Biochemist: The target is TsaE, a tRNA threonylcarbamoyladenosine biosynthesis protein from Anaerolineae, and the binder is a 65-residue minibinder. Which surface of the target does the binder cover?
Target sequence: MAPILGPRALDIISHSVDQTRRLGARLGRLLISGDVICLEGELGTGKTCLAQGIGRGLGIGEPIISPTFTLIREYKTPQGRPPFYHIDFFRLEDAEEALALGLEEYFYGDGVCVIEWAEKMKAVLPPERLWITLRHLDETKRGLLMEATGQRYEELLREFRRVAFGV
Starting binder sequence: MIEKLKKLAEKYDGFEVFEADKLVAAVRVTSKNEKVIEALPKGYYYFDDDKSADEFVEEMEEILQ

Co-folded model of the target and the binder:
């Protein structure tokens, strides 16, 4: 069967870590204030690599470091670009902890959120978002299944498809 | 990069090339060849450098020749 390519979903094969990072950068250049990007996948599938790419696409020049232990890292972006909030649910215990950290203020705020291990607690996430599931295919190749929920994210995926596929 | 992907698609059935610009392309794999199916997961193969395209074409030529 043909792979998914449509208004709400896109299934991409990346050939390397560097390519995954560059895909992230292409996506990051398209993001606007309020966008929420959710990353799902097992350890080693490249979630942080993709998040690093997204941050580069938003114009961040400093090192982007996984917030697995700190839960949230905030990055300033160039003038005219939204701030970048890198979030990791791996150590998040429950919804009460999420409330105490003020996660909803990030999700509904002025920046771009990229959330690793987002599947760990879907209930705290905005219902409209871009969901990216990463899967291991071989030693270097990764599959990226992108699924859009909500009109903004369908538009985002349409533009990303145009940038990556010309259609 | 893109020209060698297009030449592969002209030579063998089951490859459709999408060109985003001179430096970025994707290949949709629809081949029914059993060796290709075994070697390649389903999806849209993204290309933005010569190395990945060269390796892809070389692998497909080895399988399909």
């Amino acid at each position: 069967m043909a792979p998914i390519l449509g208004p709400r979903a896109l299934d991409i094969i990346s050939h390397s870590v560097d390519q995954t990072r560059r895909l992230g950068a292409r996506l990051g250049r398209l993001l606007i204030s309020g966008d929420v990007i959710c990353l799902e996948g097992e350890l080693g599938t490249g979630k942080t690599c993709l998040a690093q790419g997204i941050g580069r696409g938003l114009g961040i020049g400093e090192p982007i470091i996984s917030p697995t232990f700190t839960l949230i890292r905030e990055y300033k972006t160039p003038q005219g670009r939204p701030p970048f909030y890198h979030i990791d649910f791996f150590r998040l215990e429950d919804a009460e902890e999420a409330l105490a950290l003020g996660l909803e203020e990030y999700f509904y705020g002025d920046g771009v959120c990229v959330i690793e291990w987002a599947e760990k607690m879907k209930a705290v996430l905005p219902p409209e978002r871009l969901w990216i599931t990463l899967r291991h295919l071989d030693e270097t190749k990764r599959g990226l299944l992108m699924e859009a929920t909500g009109q903004r994210y369908e538009e985002l995926l349409r533009e990303f498809r145009r940038v990556a596929f010309g259609v | 990069m893109i020209e060698k992907l297009k030449k592969l698609a002209e030579k063998y059935d089951g490859f459709e090339v999408f060109e985003a610009d001179k430096l970025v392309a994707a290949v949709r794999v629809t081949s029914k060849n059993e060796k290709v199916i075994e070697a390649l997961p389903k999806g849209y193969y993204y290309f933005d450098d010569d190395k990945s395209a060269d390796e892809f074409v070389e692998e497909m030529e080895e399988i399909l020749q």

Structural biologist: It covers three neighbouring parts of the target: the strand from Leu10 to Ile13, running into His15; the helix carrying Gln19, Leu23, Arg22 and Arg26; and the chain's end, around Ala164, Phe165 and Val167. The binder's third strand, Tyr44 to Phe47, lies along the target strand, with backbone hydrogen bonds to Ile13. Next to it, the binder's Asp48 and Asp49 form salt bridges with the target's Arg22. The structures and the verdicts alike are computed: a prediction model's view of the interface decides whether a change helps, and nothing here is measured.

Biochemist: The first step makes three changes together: F18Y, P41A and Y44A. Phe18 sits on the first strand, Pro41 in a loop and Tyr44 on the third strand. What happens?

Structural biologist: Predicted binding is improved, so all three changes enter the parent sequence. Tyr18 still rests on the target's Val167, and Ala41 still touches Leu137. Ala44 gives up Tyr44's side-chain contacts with Pro3, Leu5 and Phe165, yet its backbone now bonds to Asp11 as well as Ile13. Perhaps the smaller side chain lets the strands pair more fully, but the three changes can't be credited separately.

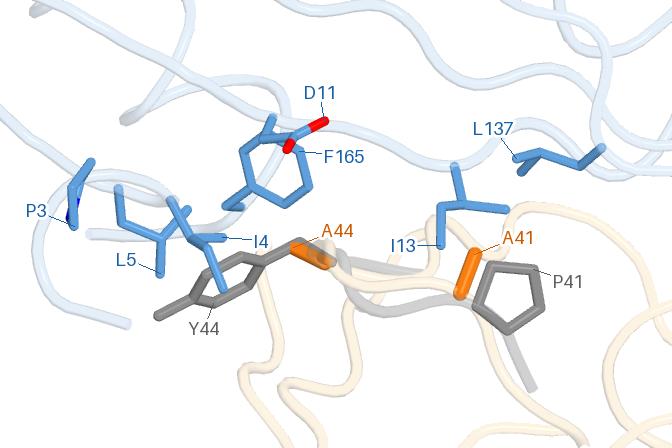
Y44A and P41A in close-up, with the old side chains gray, the new ones orange and target residues including Asp11, Ile13, Leu137 and Phe165 blue. Each close-up shows one of several predicted models, with close polar atoms joined by dashes; only those that persist from model to model count as bonds in the text.

Biochemist: Next is A20G, on the first strand, where Ala20 lies against the target's Ala164 and Phe165. Does removing that methyl group matter?

Structural biologist: It is computed to be unfavorable, so Ala20 stays. Gly20 keeps only faint contact with the stretch from Val163 to Gly166. The likely reason is the lost nonpolar contact, small as it is.

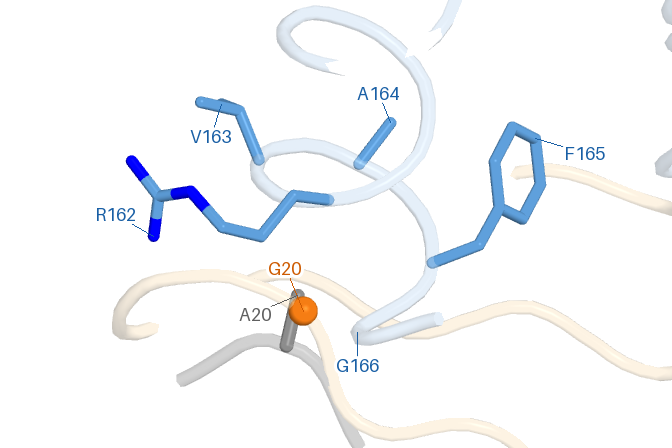
A20G in close-up, beside the target's Ala164 and Phe165.

Biochemist: The following step combines A20M, V24W and D49K. Val24 is on the second strand, touching the target's Ala164, and Asp49 is the loop residue paired with Arg22. What is the verdict?

Structural biologist: Predicted binding is greatly reduced, and the parent sequence is unchanged. The model no longer places the binder reliably, so there are no new contacts to read. D49K sets a positive charge facing the positive Arg22, which plausibly hurts, but the two larger side chains could also contribute.

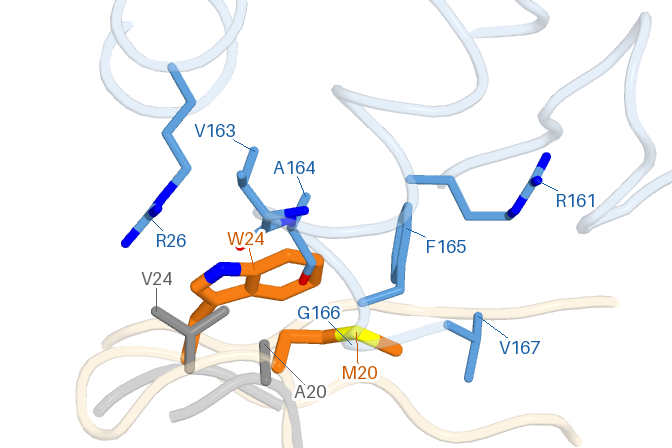
A20M and V24W laid onto the earlier design's pose, near the target's Ala164, Phe165 and Val167.

Biochemist: Then V57I, on the binder's third helix. What does the extra carbon do?

Structural biologist: Predicted binding is essentially unchanged, and Val57 is kept. Neither side chain has a steady contact with the target, which probably explains the indifference.

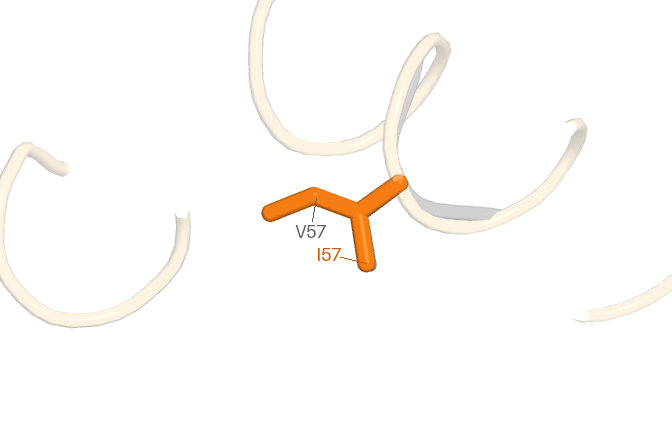
V57I in close-up, with no target residue near enough to be drawn.

Biochemist: Another triple follows: V24P, A44V and Y46F. Tyr46 is the third-strand residue that hydrogen-bonds to the target's Arg26 and reaches Leu23, Ala164 and Phe165. How does this one fare?

Structural biologist: It is expected to reduce affinity severely, so none of the three is carried forward. The predicted placement falls apart. Y46F removes the hydroxyl, and with it the means of bonding to Arg26, while proline is a poor fit for most strands. Either could be at fault, and nothing here separates them from A44V.

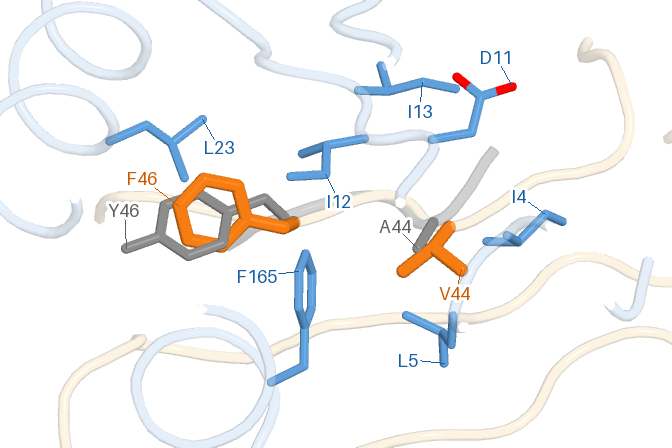
Y46F and A44V laid onto the earlier design's pose, near the target's Ile13, Leu23 and Phe165.

Biochemist: K42E reverses a charge in the loop before the third strand. Lys42 bonds to the target's Arg135. Is the side chain important there?

Structural biologist: Apparently not: predicted binding stays about level, and Lys42 remains. The bond to Arg135 comes from the binder's backbone, so it survives the swap. Glu42 also touches the target's Met1, with no clear gain.

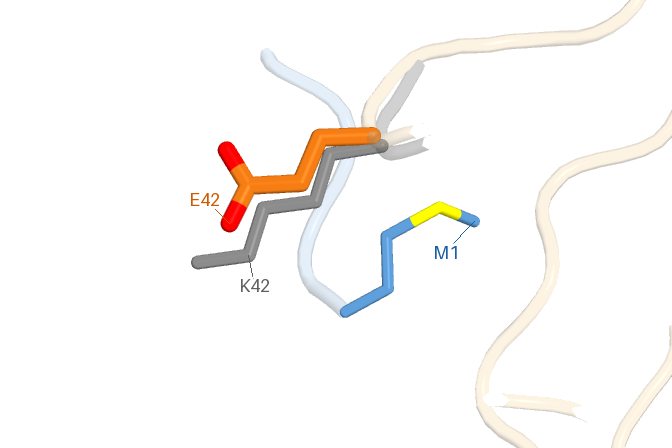
K42E in close-up, beside the target's Met1.

Biochemist: D49L now tests Asp49 alone, replacing the acid with a greasy side chain of similar size. What does the model say?

Structural biologist: Predicted binding drops sharply, and Asp49 stays. Leucine cannot form the salt bridge with the target's Arg22, and the confident placement goes with it. The lost charge is the natural explanation.

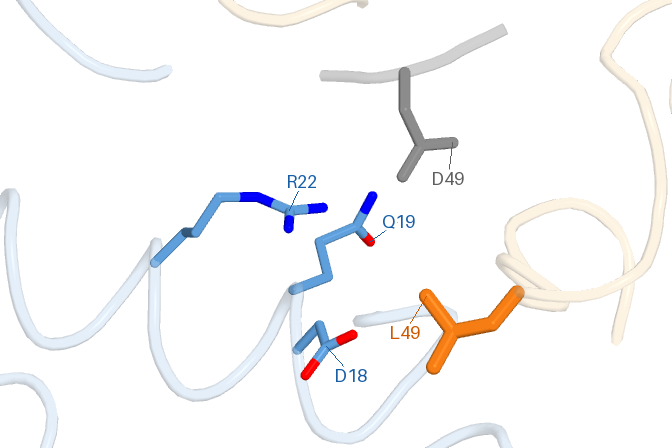
D49L laid onto the earlier design's pose, near the target's Asp18, Gln19 and Arg22.

Biochemist: The next step joins D21N, A41G and D49N. Asp21, on the first strand, lies at the edge of reach of the target's Arg26. Can amides stand in for the acids?

Structural biologist: Not in this combination, which is computed to be strongly unfavorable; the parent sequence stands. No dependable pose remains. Asparagine has nearly aspartate's size but no charge, so losing the Asp49 pairing with Arg22 is a reasonable suspect. The shares of D21N and A41G remain unknown.

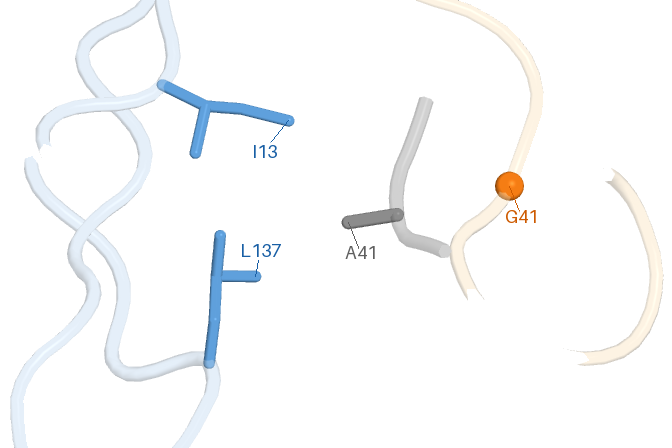
A41G laid onto the earlier design's pose, near the target's Ile13 and Leu137.

Biochemist: F47Y adds one hydroxyl to the third-strand phenylalanine that rests against the target's His15. Is that tolerated?

Structural biologist: No, a large loss of affinity is expected, and Phe47 is retained. The model can't settle on a pose. The ring is still there, so the added polar group, or the room it needs, is the probable problem.

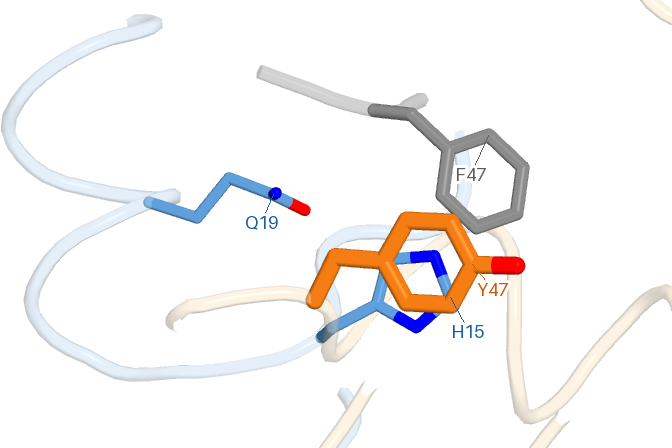
F47Y laid onto the earlier design's pose, near the target's His15 and Gln19.

Biochemist: Now E19D, A20K and A41V together. Glu19 only grazes the target's Phe165 and Gly166, while Ala20 and Ala41 make the nonpolar contacts already described. The result?

Structural biologist: Predicted binding is heavily reduced, and all three changes are dropped. Again the interface is not placed with confidence. A long, charged lysine suits the nonpolar patch at Ala164 and Phe165 poorly, though the step doesn't prove that A20K is responsible.

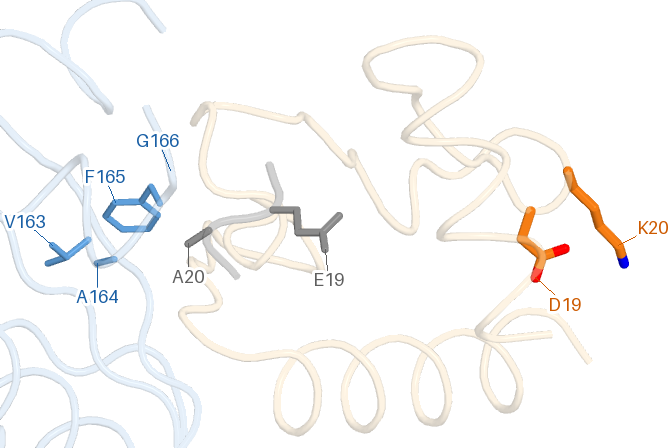
A20K and E19D laid onto the earlier design's pose, near the target's Ala164, Phe165 and Gly166.

Biochemist: V24W returns, this time with A44Y and F47A. What do these do to the second and third strands?

Structural biologist: The combination is computed to be highly unfavorable, so the parent sequence keeps Val24, Ala44 and Phe47. The pose is lost. F47A strips away the aromatic ring next to the target's His15, a plausible cost, but the other two changes add bulk and may matter as much.

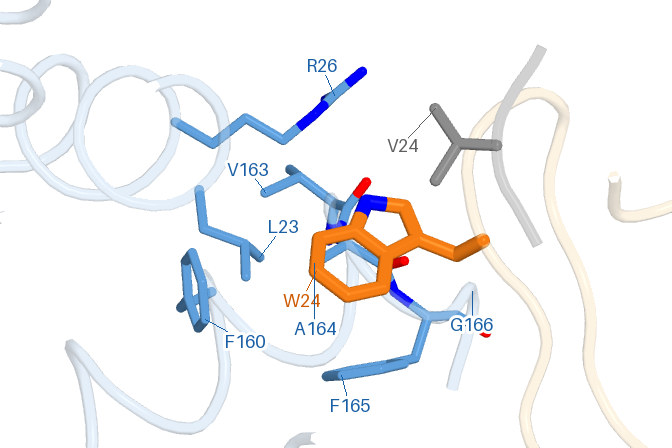
V24W laid onto the earlier design's pose, near the target's Leu23, Ala164 and Phe165.

Biochemist: E19D is then tried by itself, shortening the acid by one carbon. Does it matter alone?

Structural biologist: Yes, predicted binding is reduced, though less drastically than in the triple, and Glu19 stays. Asp19 has the same faint contacts with Phe165 and Gly166, and Tyr46 even gains one with the target's Ile12. The contacts don't explain the loss.

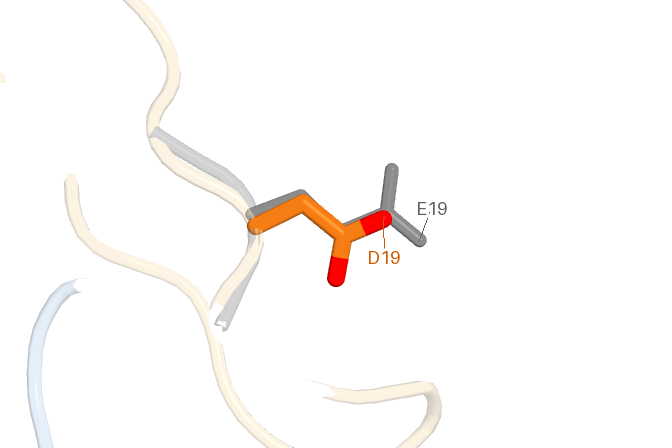
E19D in close-up, with no target residue near enough to be drawn.

Biochemist: A44L puts a mid-sized nonpolar side chain at the third-strand position that now holds alanine. How does it compare?

Structural biologist: It is expected to enhance affinity, and Leu44 joins the parent sequence. The backbone bonds to Asp11 and Ile13 persist, while the side chain adds contacts with the target's Ile12 and Phe165. Extra nonpolar contact without loss of strand pairing probably accounts for the gain.

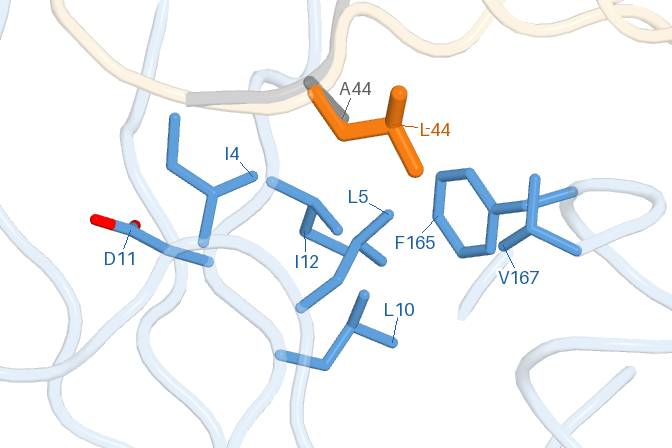
A44L in close-up, beside the target's Asp11, Ile12 and Phe165.

Biochemist: With Leu44 in place, A20I enlarges the small residue on the first strand. Does more nonpolar surface help here too?

Structural biologist: It does not: predicted binding is much reduced, and Ala20 is kept. Ile20 still touches Ala164 and Phe165, so the contact list shows no reason. Crowding by the bulkier side chain is a guess that fits.

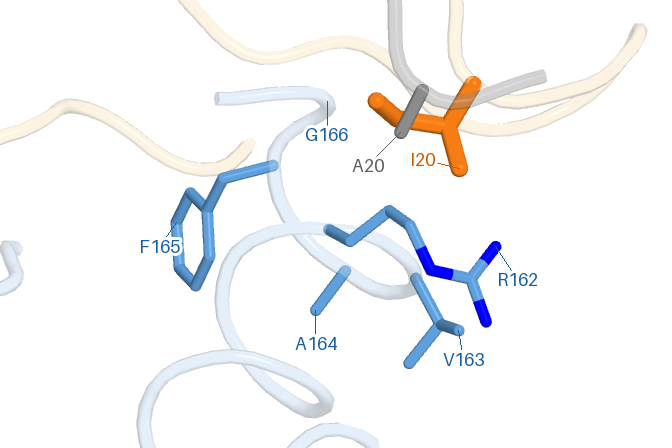
A20I in close-up, beside the target's Ala164 and Phe165.

Biochemist: E34K flips a charge on the binder's second helix. Any effect?

Structural biologist: Hardly any; predicted binding holds steady, and Glu34 stays. Neither residue has a steady contact with the target, so the swap probably goes unnoticed at the interface.

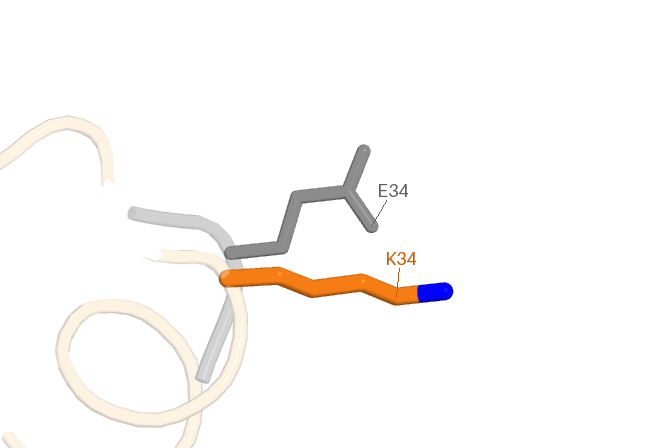
E34K in close-up, with no target residue near enough to be drawn.

Biochemist: L44M exchanges the new leucine for a more flexible side chain of similar size. Is it equivalent?

Structural biologist: Far from it: the change is computed to be very unfavorable, and Leu44 remains. The confident pose disappears. Both side chains are nonpolar and similar in size, so simple chemistry doesn't explain so large a drop; shape may matter.

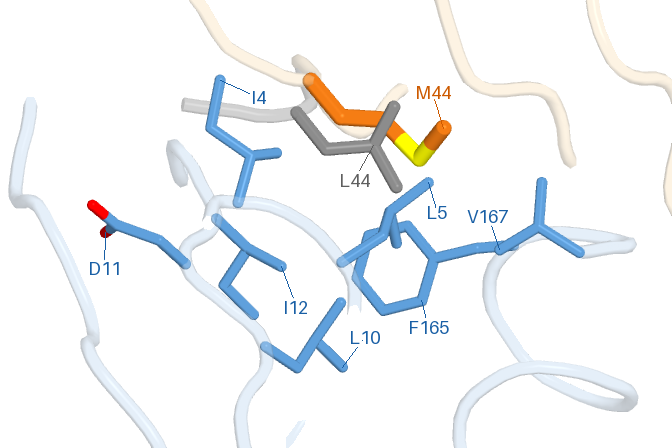
L44M laid onto the earlier design's pose, near the target's Asp11, Ile12 and Phe165.

Biochemist: Which design is best overall, then?

Structural biologist: The one carrying F18Y, P41A and Y44L relative to the start. It is predicted to bind far better than the starting design, with a confident interface, in which Asp21 also forms a salt bridge with the target's Arg26.
Final binder sequence: MIEKLKKLAEKYDGFEVYEADKLVAAVRVTSKNEKVIEALAKGLYYFDDDKSADEFVEEMEEILQ

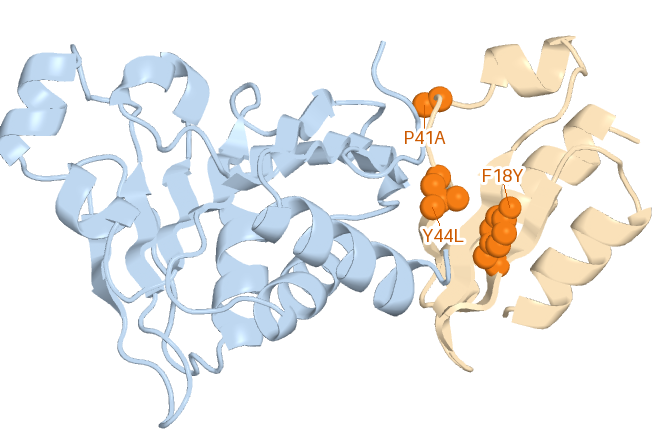
The whole final complex, with the target pale blue, the binder pale orange and the side chains that differ from the start shown as orange spheres.

Biochemist: What does this target want from a binder?

Structural biologist: The predictions favor a strand paired with the target's Asp11 and Ile13, with leucine at position 44 reaching Ile12 and Phe165; alanine is workable there, methionine is not. Position 47 wants phenylalanine against His15, without an added hydroxyl. Position 49 wants aspartate for Arg22, since leucine fails alone and lysine and asparagine fail in combinations. Position 20 wants alanine: glycine is too little, isoleucine too much. Keep Glu19, though the reason is unclear. Tyr46 and Val24 are best left alone, but they were changed only alongside other residues, so that advice is tentative. Positions 34, 42 and 57 tolerate the swaps tried, and offer little to gain from them. Above all, avoid losing the acid that faces Arg22 or forcing bulk against Ala164 and Phe165 at position 20.